# Antibody Fv mutations against a winged helix-turn-helix protein

The target is a winged helix-turn-helix domain-containing protein from a Deltaproteobacteria bacterium.

Target sequence: MNTHGDKQRQFVLECLQRSSCSIPEFRALGVLHSAARVMELRRVGHRIITEMEWSVAEDGKRHRVGRYTWMGREAEACPPQN

Starting Fv, with heavy (HC) and light (LC) chains each numbered sequentially: VH: QVQLVQSGAEVKKPGSSVKVSCKASGGTLGNNPVSWVRQAPGQGLEWMGWIFPTDGDTNYAQKFQGRVIITADESSNTAYMELNSLKSEDTAVYYCAKEPGPIYVRGDIIDINALAIWGQGTMVTVSS VL: DIVLTQTPLSLPVSLGDQASISCRSSQSLDSEDGINFLHWYLQKPGQSPKLLIYKVSNRLSGVPDRFSGSGSGTDFTLKISRVEAEDLGVYFCSQSYESPPITFGAGTKLELK

The two are predicted to dock like this:
């Protein structure tokens, strides 16, 4: 629907065009649903890879978090199949 | 291709300790943790704990807390698992295992994030 | 700790049968990243476990396409479309979402009738 998600999506894109960002880094920047914004950006032709990295949680244990890297736009639409 | 090669089978008496080694060949231990997983005869797989080789940070399953010590020596590319106060129920095959690092392919990534690399196993028998 | 419950624990088959193995997690494995860290292993007698499928549905290189994985949240399934003799052994599901600890299901023994 019509949401402020369009502004967050553009903000996420601009951040990723400058440098990779992790989900916790986006959360610190006020983007609480960065995974959804990245999925939307992928749908419109942005190539964004996710790498898992280890982060220390508040309890001192390590757990995985995703880090996003913008790799540019996909080449013009994939060749037709069939 | 990283391979994990473990030390040989051991027979131990109750109350003693065992230390199993796990050496990486064809590559380094890397940034991903080295896990230790055991399997008693005819039973399932049981994660014991892991170590991050680069800084020595460990976590142990609650069942083994206080009895297991996992260490790593980056210079020898080897991880170790020591289990103390052995009991007959500690008779098992002990495996080291780790996740591979990401592989970059044509501007994409294969990031498995699962225990794909296993040692051959070390049988530890605890008997009177 | 996350408990994984596999069903069935024993699955007798004839060669060429379809086989289906269920893994149910005590809590959702849906990560904030939209990734489910649920994996499937096969262990043959006298061997180390071998990873077959990682993150629900991704076949490791060299794993035949008769193996497929599916599911999300708490319910996951491994299917074998036509069982071959080399597929016999014990199948484990495993999660690495809330680790430590990594946990495993109890195993499903795929064996000939």
């Amino acid at each position: 629907m019509n949401t402020h998600g369009d502004k967050q999506r553009q903000f996420v894109l601009e951040c990723l065009q400058r440098s990779s960002c992790s989900i916790p880094e986006f959360r610190a920047l006020g983007v609480l649903h960065s995974a959804a914004r990245v999925m939307e950006l992928r749908r419109v032709g942005h190539r964004i890879i996710t790498e898992m990295e280890w982060s220390v949680a508040e309890d001192g244990k390590r757990h995985r978090v995703g880090r996003y890297t913008w790799m540019g736009r996909e080449a013009e639409a994939c060749p037709p199949q069939n | 291709q990283v391979q994990l090669v473990q030390s040989g089978a051991e027979v131990k008496k109750p109350g003693s300790s065992v230390k199993v080694s796990c050496k990486a060949s064809g590559g380094t231990l890397g940034n991903n943790p080295v896990s230790w997983v055991r399997q008693a005869p005819g039973q399932g797989l049981e994660w014991m704990g892991w170590i991050f080789p680069t800084d020595g940070d460990t976590n142990y399953a609650q069942k083994f807390q206080g009895r297991v010590i996992i260490t790593a020596d980056e210079s020898s590319n080897t991880a170790y698992m020591e289990l103390n106060s052995l009991k007959s129920e500690d008779t098992a095959v002990y495996y080291c295992a780790k996740e591979p690092g990401p592989i970059y392919v044509r501007g994409d990534i294969i990031d498995i994030n699962a225990l794909a690399i296993w040692g051959q196993g070390t049988m530890v028998t605890v008997s009177s | 700790d996350i408990v994984l419950t596999q069903t069935p624990l024993s699955l007798p088959v004839s060669l060429g049968d379809q086989a289906s193995i269920s893994c149910r997690s005590s809590q959702s494995l849906d990560s904030e990243d939209g990734i489910n860290f649920l994996h499937w292993y096969l262990q043959k007698p006298g061997q180390s476990p071998k990873l077959l499928i990682y993150k629900v549905s991704n076949r490791l290189s060299g794993v035949p396409d008769r193996f497929s994985g599916s599911g999300s949240g708490t319910d996951f399934t491994l299917k074998i479309s036509r069982v071959e003799a080399e597929d016999l052994g014990v199948y484990f599901c495993s999660q690495s979402y809330e680790s430590p600890p990594i946990t495993f299901g109890a195993g499903t023994k795929l064996e000939l009738k």

All structures and mutation effects are computed, not measured: they come from a model that predicts each complex and rates its interface.

## HC G107E

HC Gly107, in CDR-H3, grazes target Arg47, Ile49 and Met71. With glutamate here, predicted binding is essentially unchanged. Its backbone hydrogen bond with target Arg47 apparently adds little, and the starting Fv remains the template.

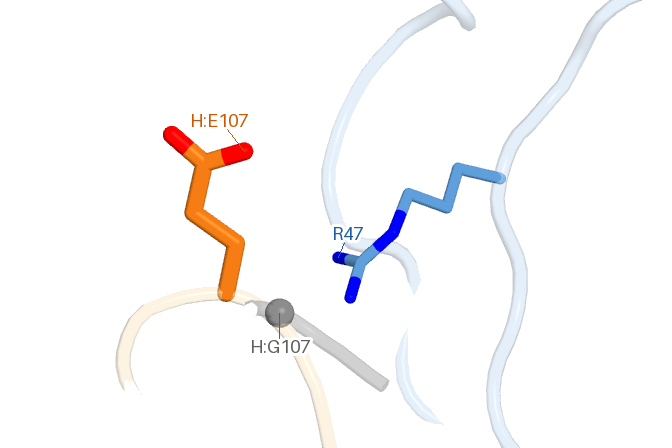
HC G107E beside target Arg47, with the old side chain gray, the new one orange and the target blue. Here and below, any dashes link polar atoms that lie close in one sampled model; a bond that most other predictions lack is treated as absent in the text.

## HC P33L + E99I + N113W, LC P100Q

HC Pro33 rests on target Trp54, HC Glu99 pairs with target Arg64, HC Asn113 contacts target Met52 and Arg64, and LC Pro100 skims target Lys61 and Arg62. The design scores far below the template and has no reliable pose. Losing a salt bridge while adding bulk nearby may contribute.

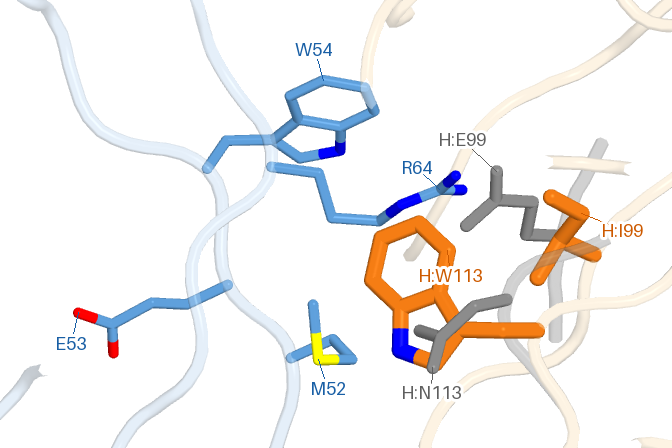
HC N113W + E99I with target Met52, Trp54 and Arg64.

## HC P102I + I109L, LC S96T + P100I

HC Ile109 lies against target Ile49 and Glu51. HC Pro102, LC Ser96 and LC Pro100 only brush target Glu51, Arg64 and Lys61/Arg62, respectively. Predicted binding is much weaker. The model cannot place the Fv with confidence, so contacts offer no explanation.

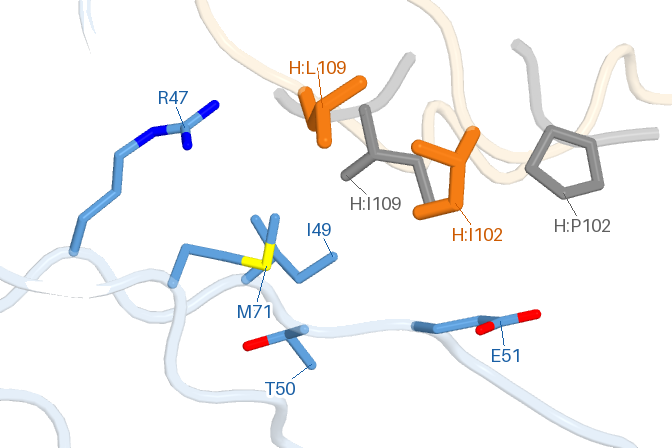
HC P102I + I109L near target Ile49 and Glu51.

## HC I109L

This mutation alone moves a branch of the CDR-H3 side chain facing target Ile49 and Glu51. It is computed to be highly unfavorable, leaving the pose uncertain. Isoleucine's shape may matter here, and this change could account for the previous result.

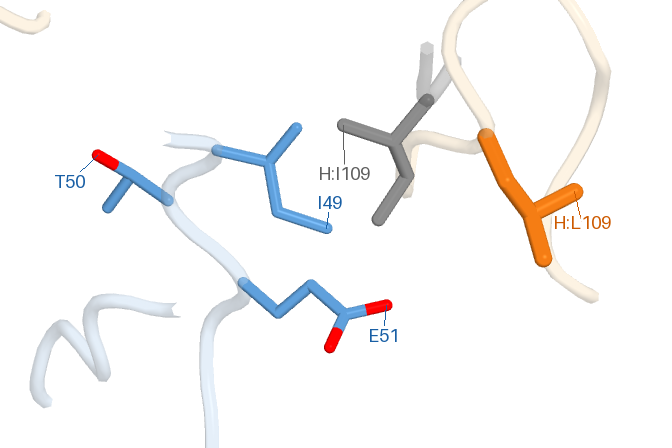
HC I109L beside target Ile49, Thr50 and Glu51.

## HC G107Y + I109L + D111T, LC S99I

Alongside HC Gly107 and Ile109, this design replaces HC Asp111, hydrogen-bonded to the target Met52 backbone, and LC Ser99, which skims target Arg62 and His63. It scores below the template.

HC Tyr107 meets target Arg47 and Ala77, LC Ile99 meets target Trp54, and HC Leu109 retains isoleucine's contacts, so leucine can fit in some settings. Lost hydrogen bonds, from HC position 111 and between HC Tyr104 and target Glu51, may outweigh the added packing.

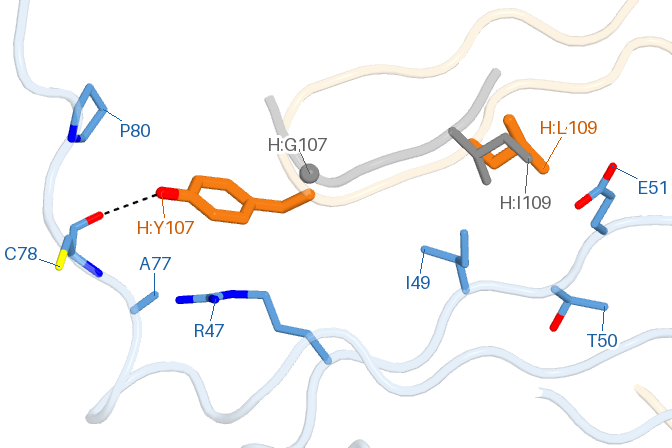
HC G107Y + I109L with target Arg47, Ile49, Glu51 and Ala77.

## HC P33V + F52Y, LC D33Y + S96Q

HC Pro33 and Phe52 contact target Trp54, the latter also reaching target Arg62. LC Asp33 touches target Ile23, and LC Ser96 brushes target Arg64. The design is far inferior by the score. No dependable pose emerges, perhaps because larger side chains crowd the interface.

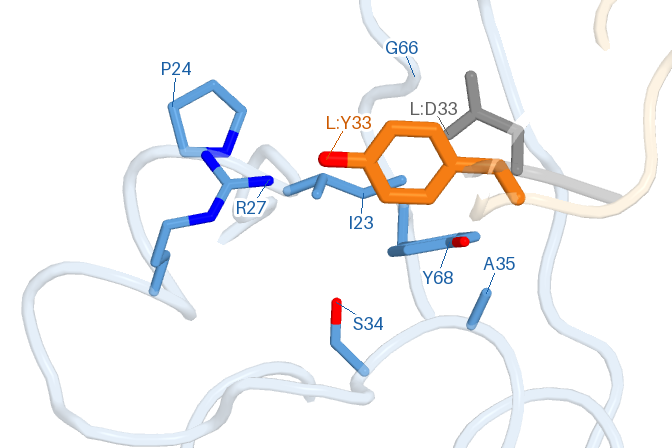
LC D33Y, overlaid on the template's pose, near target Ile23, Arg27 and Tyr68.

## LC E32G

LC Glu32, in CDR-L1, leans on target Ile23 and forms a salt bridge with target Arg27. With glycine, predicted binding is stronger, and this design becomes the template.

Glycine makes no lasting contact, but the interface shifts. HC Asn59 hydrogen-bonds to target Arg62, HC Asn113 gains a backbone hydrogen bond with target Arg64, and LC Asp1 pairs with target Lys61. HC Asn32 and Pro33 lose their hold on target Trp54, as does HC Asp55 on target Arg62. The benefit probably comes from this rearrangement.

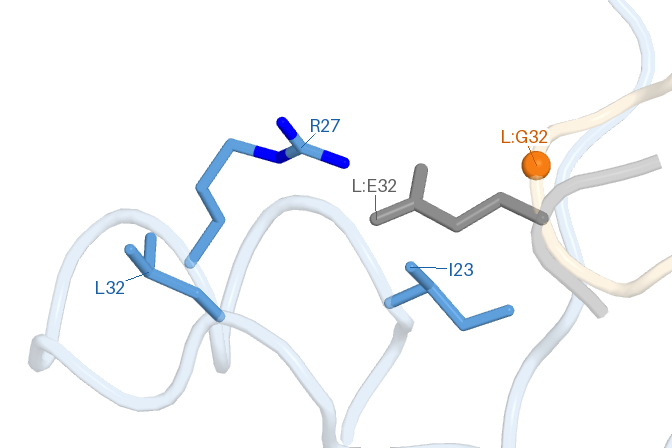
LC E32G with target Ile23, Arg27 and Leu32.

## HC D111Q, LC S99A

HC Asp111 now only grazes target Met52, while LC Ser99 contacts target Trp54 and bonds backbone to backbone with target Arg62. The design scores above the template and replaces it.

LC Ala99 preserves serine's contacts. HC Gln111 packs against target Glu51 and Met52 and hydrogen-bonds to the latter's backbone. Its longer reach plausibly helps, though neither mutation is tested alone.

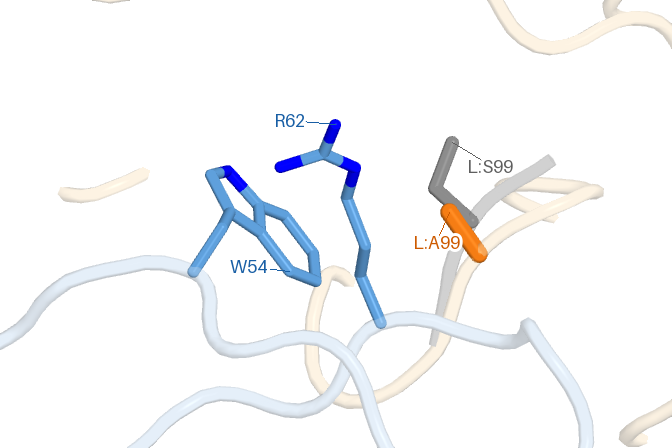
LC S99A beside target Trp54 and Arg62.

## HC L29F + D57N, LC G32E + Y97F

HC Leu29 and LC Gly32 have no stable target partner. HC Asp57 pairs with target Arg62, and LC Tyr97 contacts target His63 and the target Arg64 backbone. This design is predicted to bind more tightly, and all its mutations carry forward.

Restored LC Glu32 regains its original contacts, and LC Asp33 hydrogen-bonds to target Tyr68. HC Phe29 stays unengaged, HC Asn57 gives up the salt bridge, and LC Phe97 keeps only the backbone bond. The CDR-L1 gains may outweigh these losses, but no mutation is isolated.

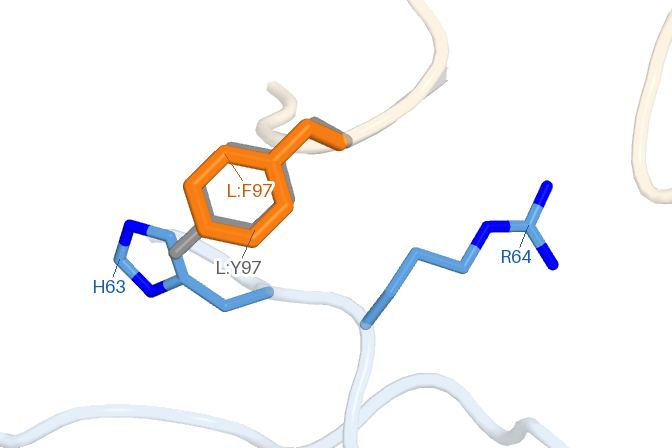
LC Y97F with target His63 and Arg64.

## LC E98F + P100F

In CDR-L3, LC Glu98 forms a salt bridge with target Lys61 and a hydrogen bond with target His63, while LC Pro100 also holds that lysine. Predicted binding is far weaker. Neither phenylalanine engages the target, and the bonds gained with LC E32G disappear, suggesting that this loop helps set the Fv's position.

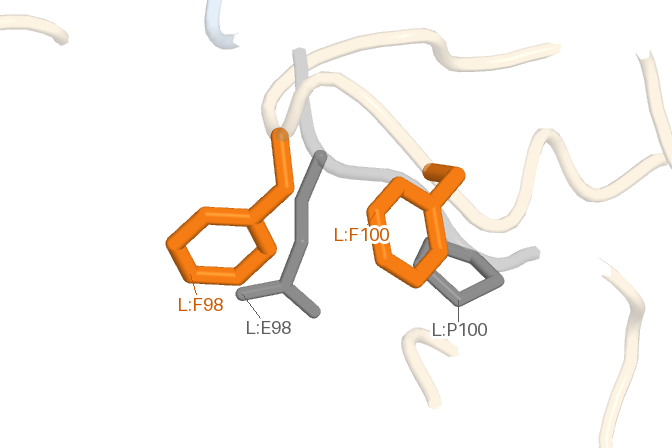
LC E98F + P100F, with the template superimposed on the new pose.

## HC Y104F + N113D, LC D33N + I35L

HC Tyr104, HC Asn113 and LC Asp33 hydrogen-bond with target Glu51, Arg64 and Tyr68, respectively, and LC Ile35 rests on target Met52. The combination is computed to be unfavorable.

HC Asp113 adds a salt bridge to target Arg64 and, like LC Asn33, contacts target Met52. That apparently cannot offset the lost bonds to target Glu51 and Tyr68 and the looser packing of LC Leu35.

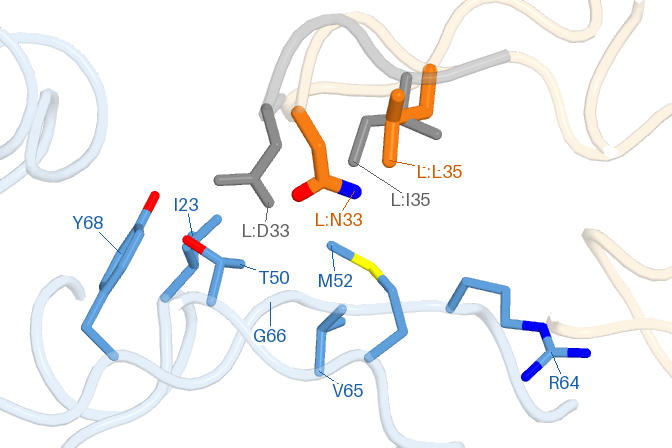
LC D33N + I35L near target Ile23, Met52 and Tyr68.

## HC N113H, LC F37Y + F97L + P101F

HC Asn113 and LC Phe97 make backbone hydrogen bonds with target Arg64, LC Phe37 lies across target Met52 and Arg64, and LC Pro101 skims target Lys61. The design scores far below the template.

HC His113 and LC Tyr37 still touch target Arg64, but the backbone bonds vanish, and LC Leu97 and Phe101 find no partner. Disrupted bonding around that arginine is a likely cause.

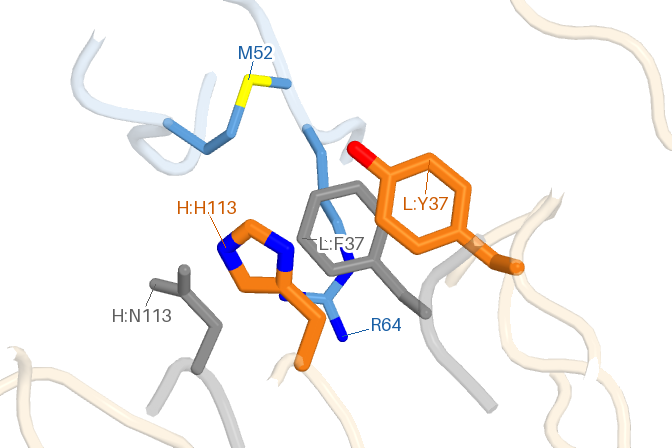
HC N113H and LC F37Y beside target Met52 and Arg64.

## HC N59D + E99K, LC D33T + S96N

HC Asn59 bonds to target Arg62, LC Asp33 to target Tyr68, and both HC Glu99 and LC Ser96 to target Arg64. The Fv is predicted to bind much more weakly. Its pose is unresolved, though repulsion between HC Lys99 and target Arg64 is plausible.

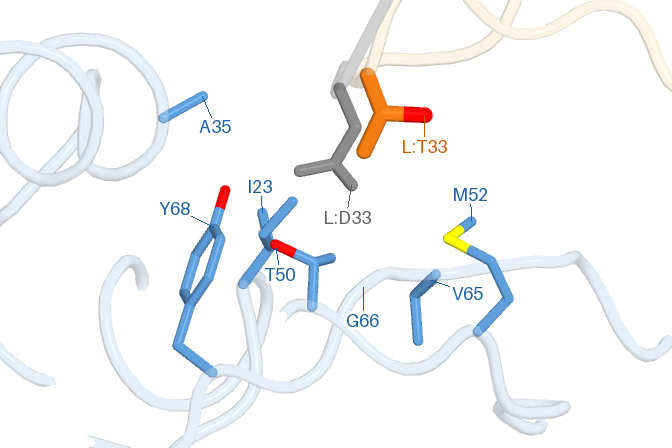
LC D33T near target Ile23, Met52 and Tyr68.

## HC F52I + I109R

HC Phe52, in CDR-H2, packs against target Trp54 and Arg62, and HC Ile109 against target Glu51. This pair of mutations is inferior by the score.

HC Arg109 gains a salt bridge to target Glu51, but HC Tyr104 and LC Ser96 lose hydrogen bonds, and HC Ile52 merely brushes target Arg62. The new charge pair seems insufficient compensation.

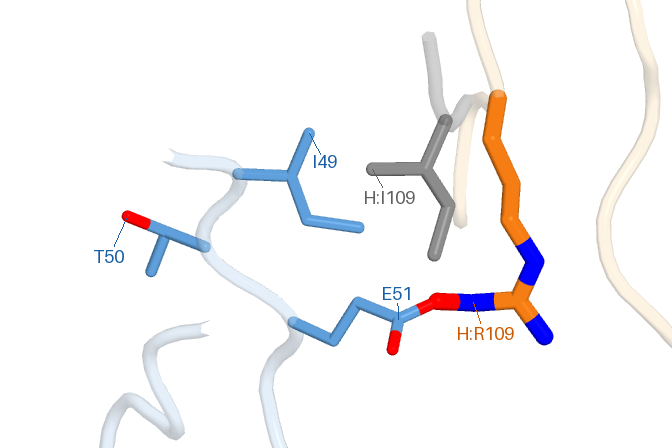
HC I109R with target Ile49, Thr50 and Glu51.

## HC P33Y + G107K, LC F37W + S96K

HC Pro33 lightly touches target Trp54, and HC Gly107 target Arg47 and Ile49. LC Phe37 and Ser96 both engage target Arg64. Predicted binding is much weaker, with no trustworthy pose. Added bulk and positive charge beside target Arg64 may be responsible.

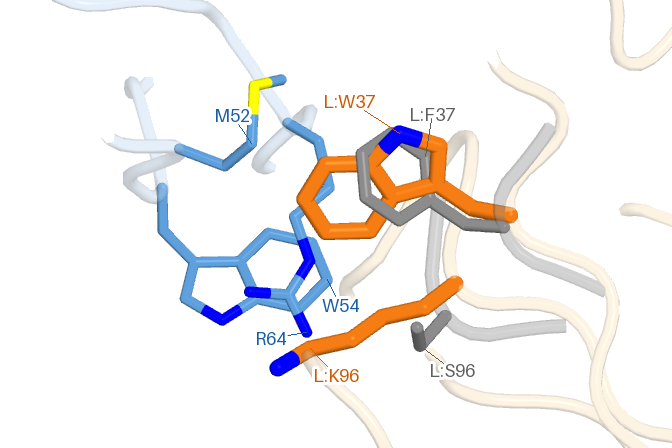
LC F37W + S96K, placed on the template's pose, with target Met52, Trp54 and Arg64.

## LC F37L

This mutation removes the CDR-L1 ring spanning target Met52 and Arg64. It is computed to be strongly unfavorable. Leucine reaches only the arginine, while HC Asn59 and Asn113 lose their bonds to target Arg62 and Arg64. Some starting contacts return, suggesting that the ring supports the rearranged interface.

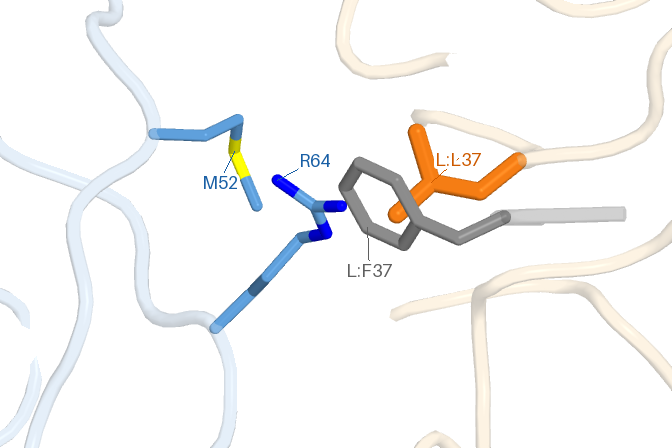
LC F37L beside target Met52 and Arg64.

## What the predictions favor

The best design carries HC L29F + D57N + D111Q and LC Y97F + S99A. It scores far above the start, with moderate confidence in its modelled interface.

Final sequence: VH: QVQLVQSGAEVKKPGSSVKVSCKASGGTFGNNPVSWVRQAPGQGLEWMGWIFPTDGNTNYAQKFQGRVIITADESSNTAYMELNSLKSEDTAVYYCAKEPGPIYVRGDIIQINALAIWGQGTMVTVSS VL: DIVLTQTPLSLPVSLGDQASISCRSSQSLDSEDGINFLHWYLQKPGQSPKLLIYKVSNRLSGVPDRFSGSGSGTDFTLKISRVEAEDLGVYFCSQSFEAPPITFGAGTKLELK

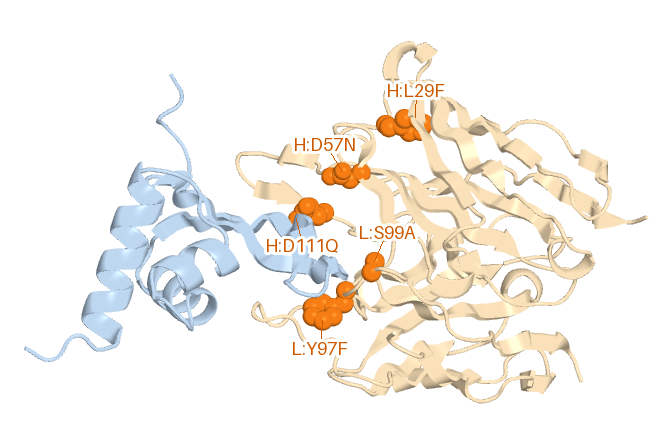
The final complex, with the target pale blue, the Fv pale orange and mutated side chains as orange spheres.

The predictions favor surrounding target Arg64 with an acid (HC Glu99), compact polar residues (HC Asn113, LC Ser96) and a phenyl ring (LC Phe37). CDR-L3 backbone bonds hold the target's Lys61–Arg64 strand, aided by acidic LC Asp1 and Glu98 and polar HC Asn59.

Aromatic HC Trp50 and Phe52 cover target Trp54. Target Glu51 and Met52 suit hydrogen-bond donors (HC Tyr104, HC Gln111) alongside isoleucines (HC Ile109, LC Ile35). Acidic LC Glu32 and Asp33 engage target Arg27 and Tyr68, although the glutamate is dispensable in the starting context.

The predictions argue most directly against HC I109L or LC F37L alone. Combined mutations also suggest avoiding bulk or positive charge near target Arg64, aromatics at LC positions 98 and 100, and trading established hydrogen bonds and packing for a new salt bridge.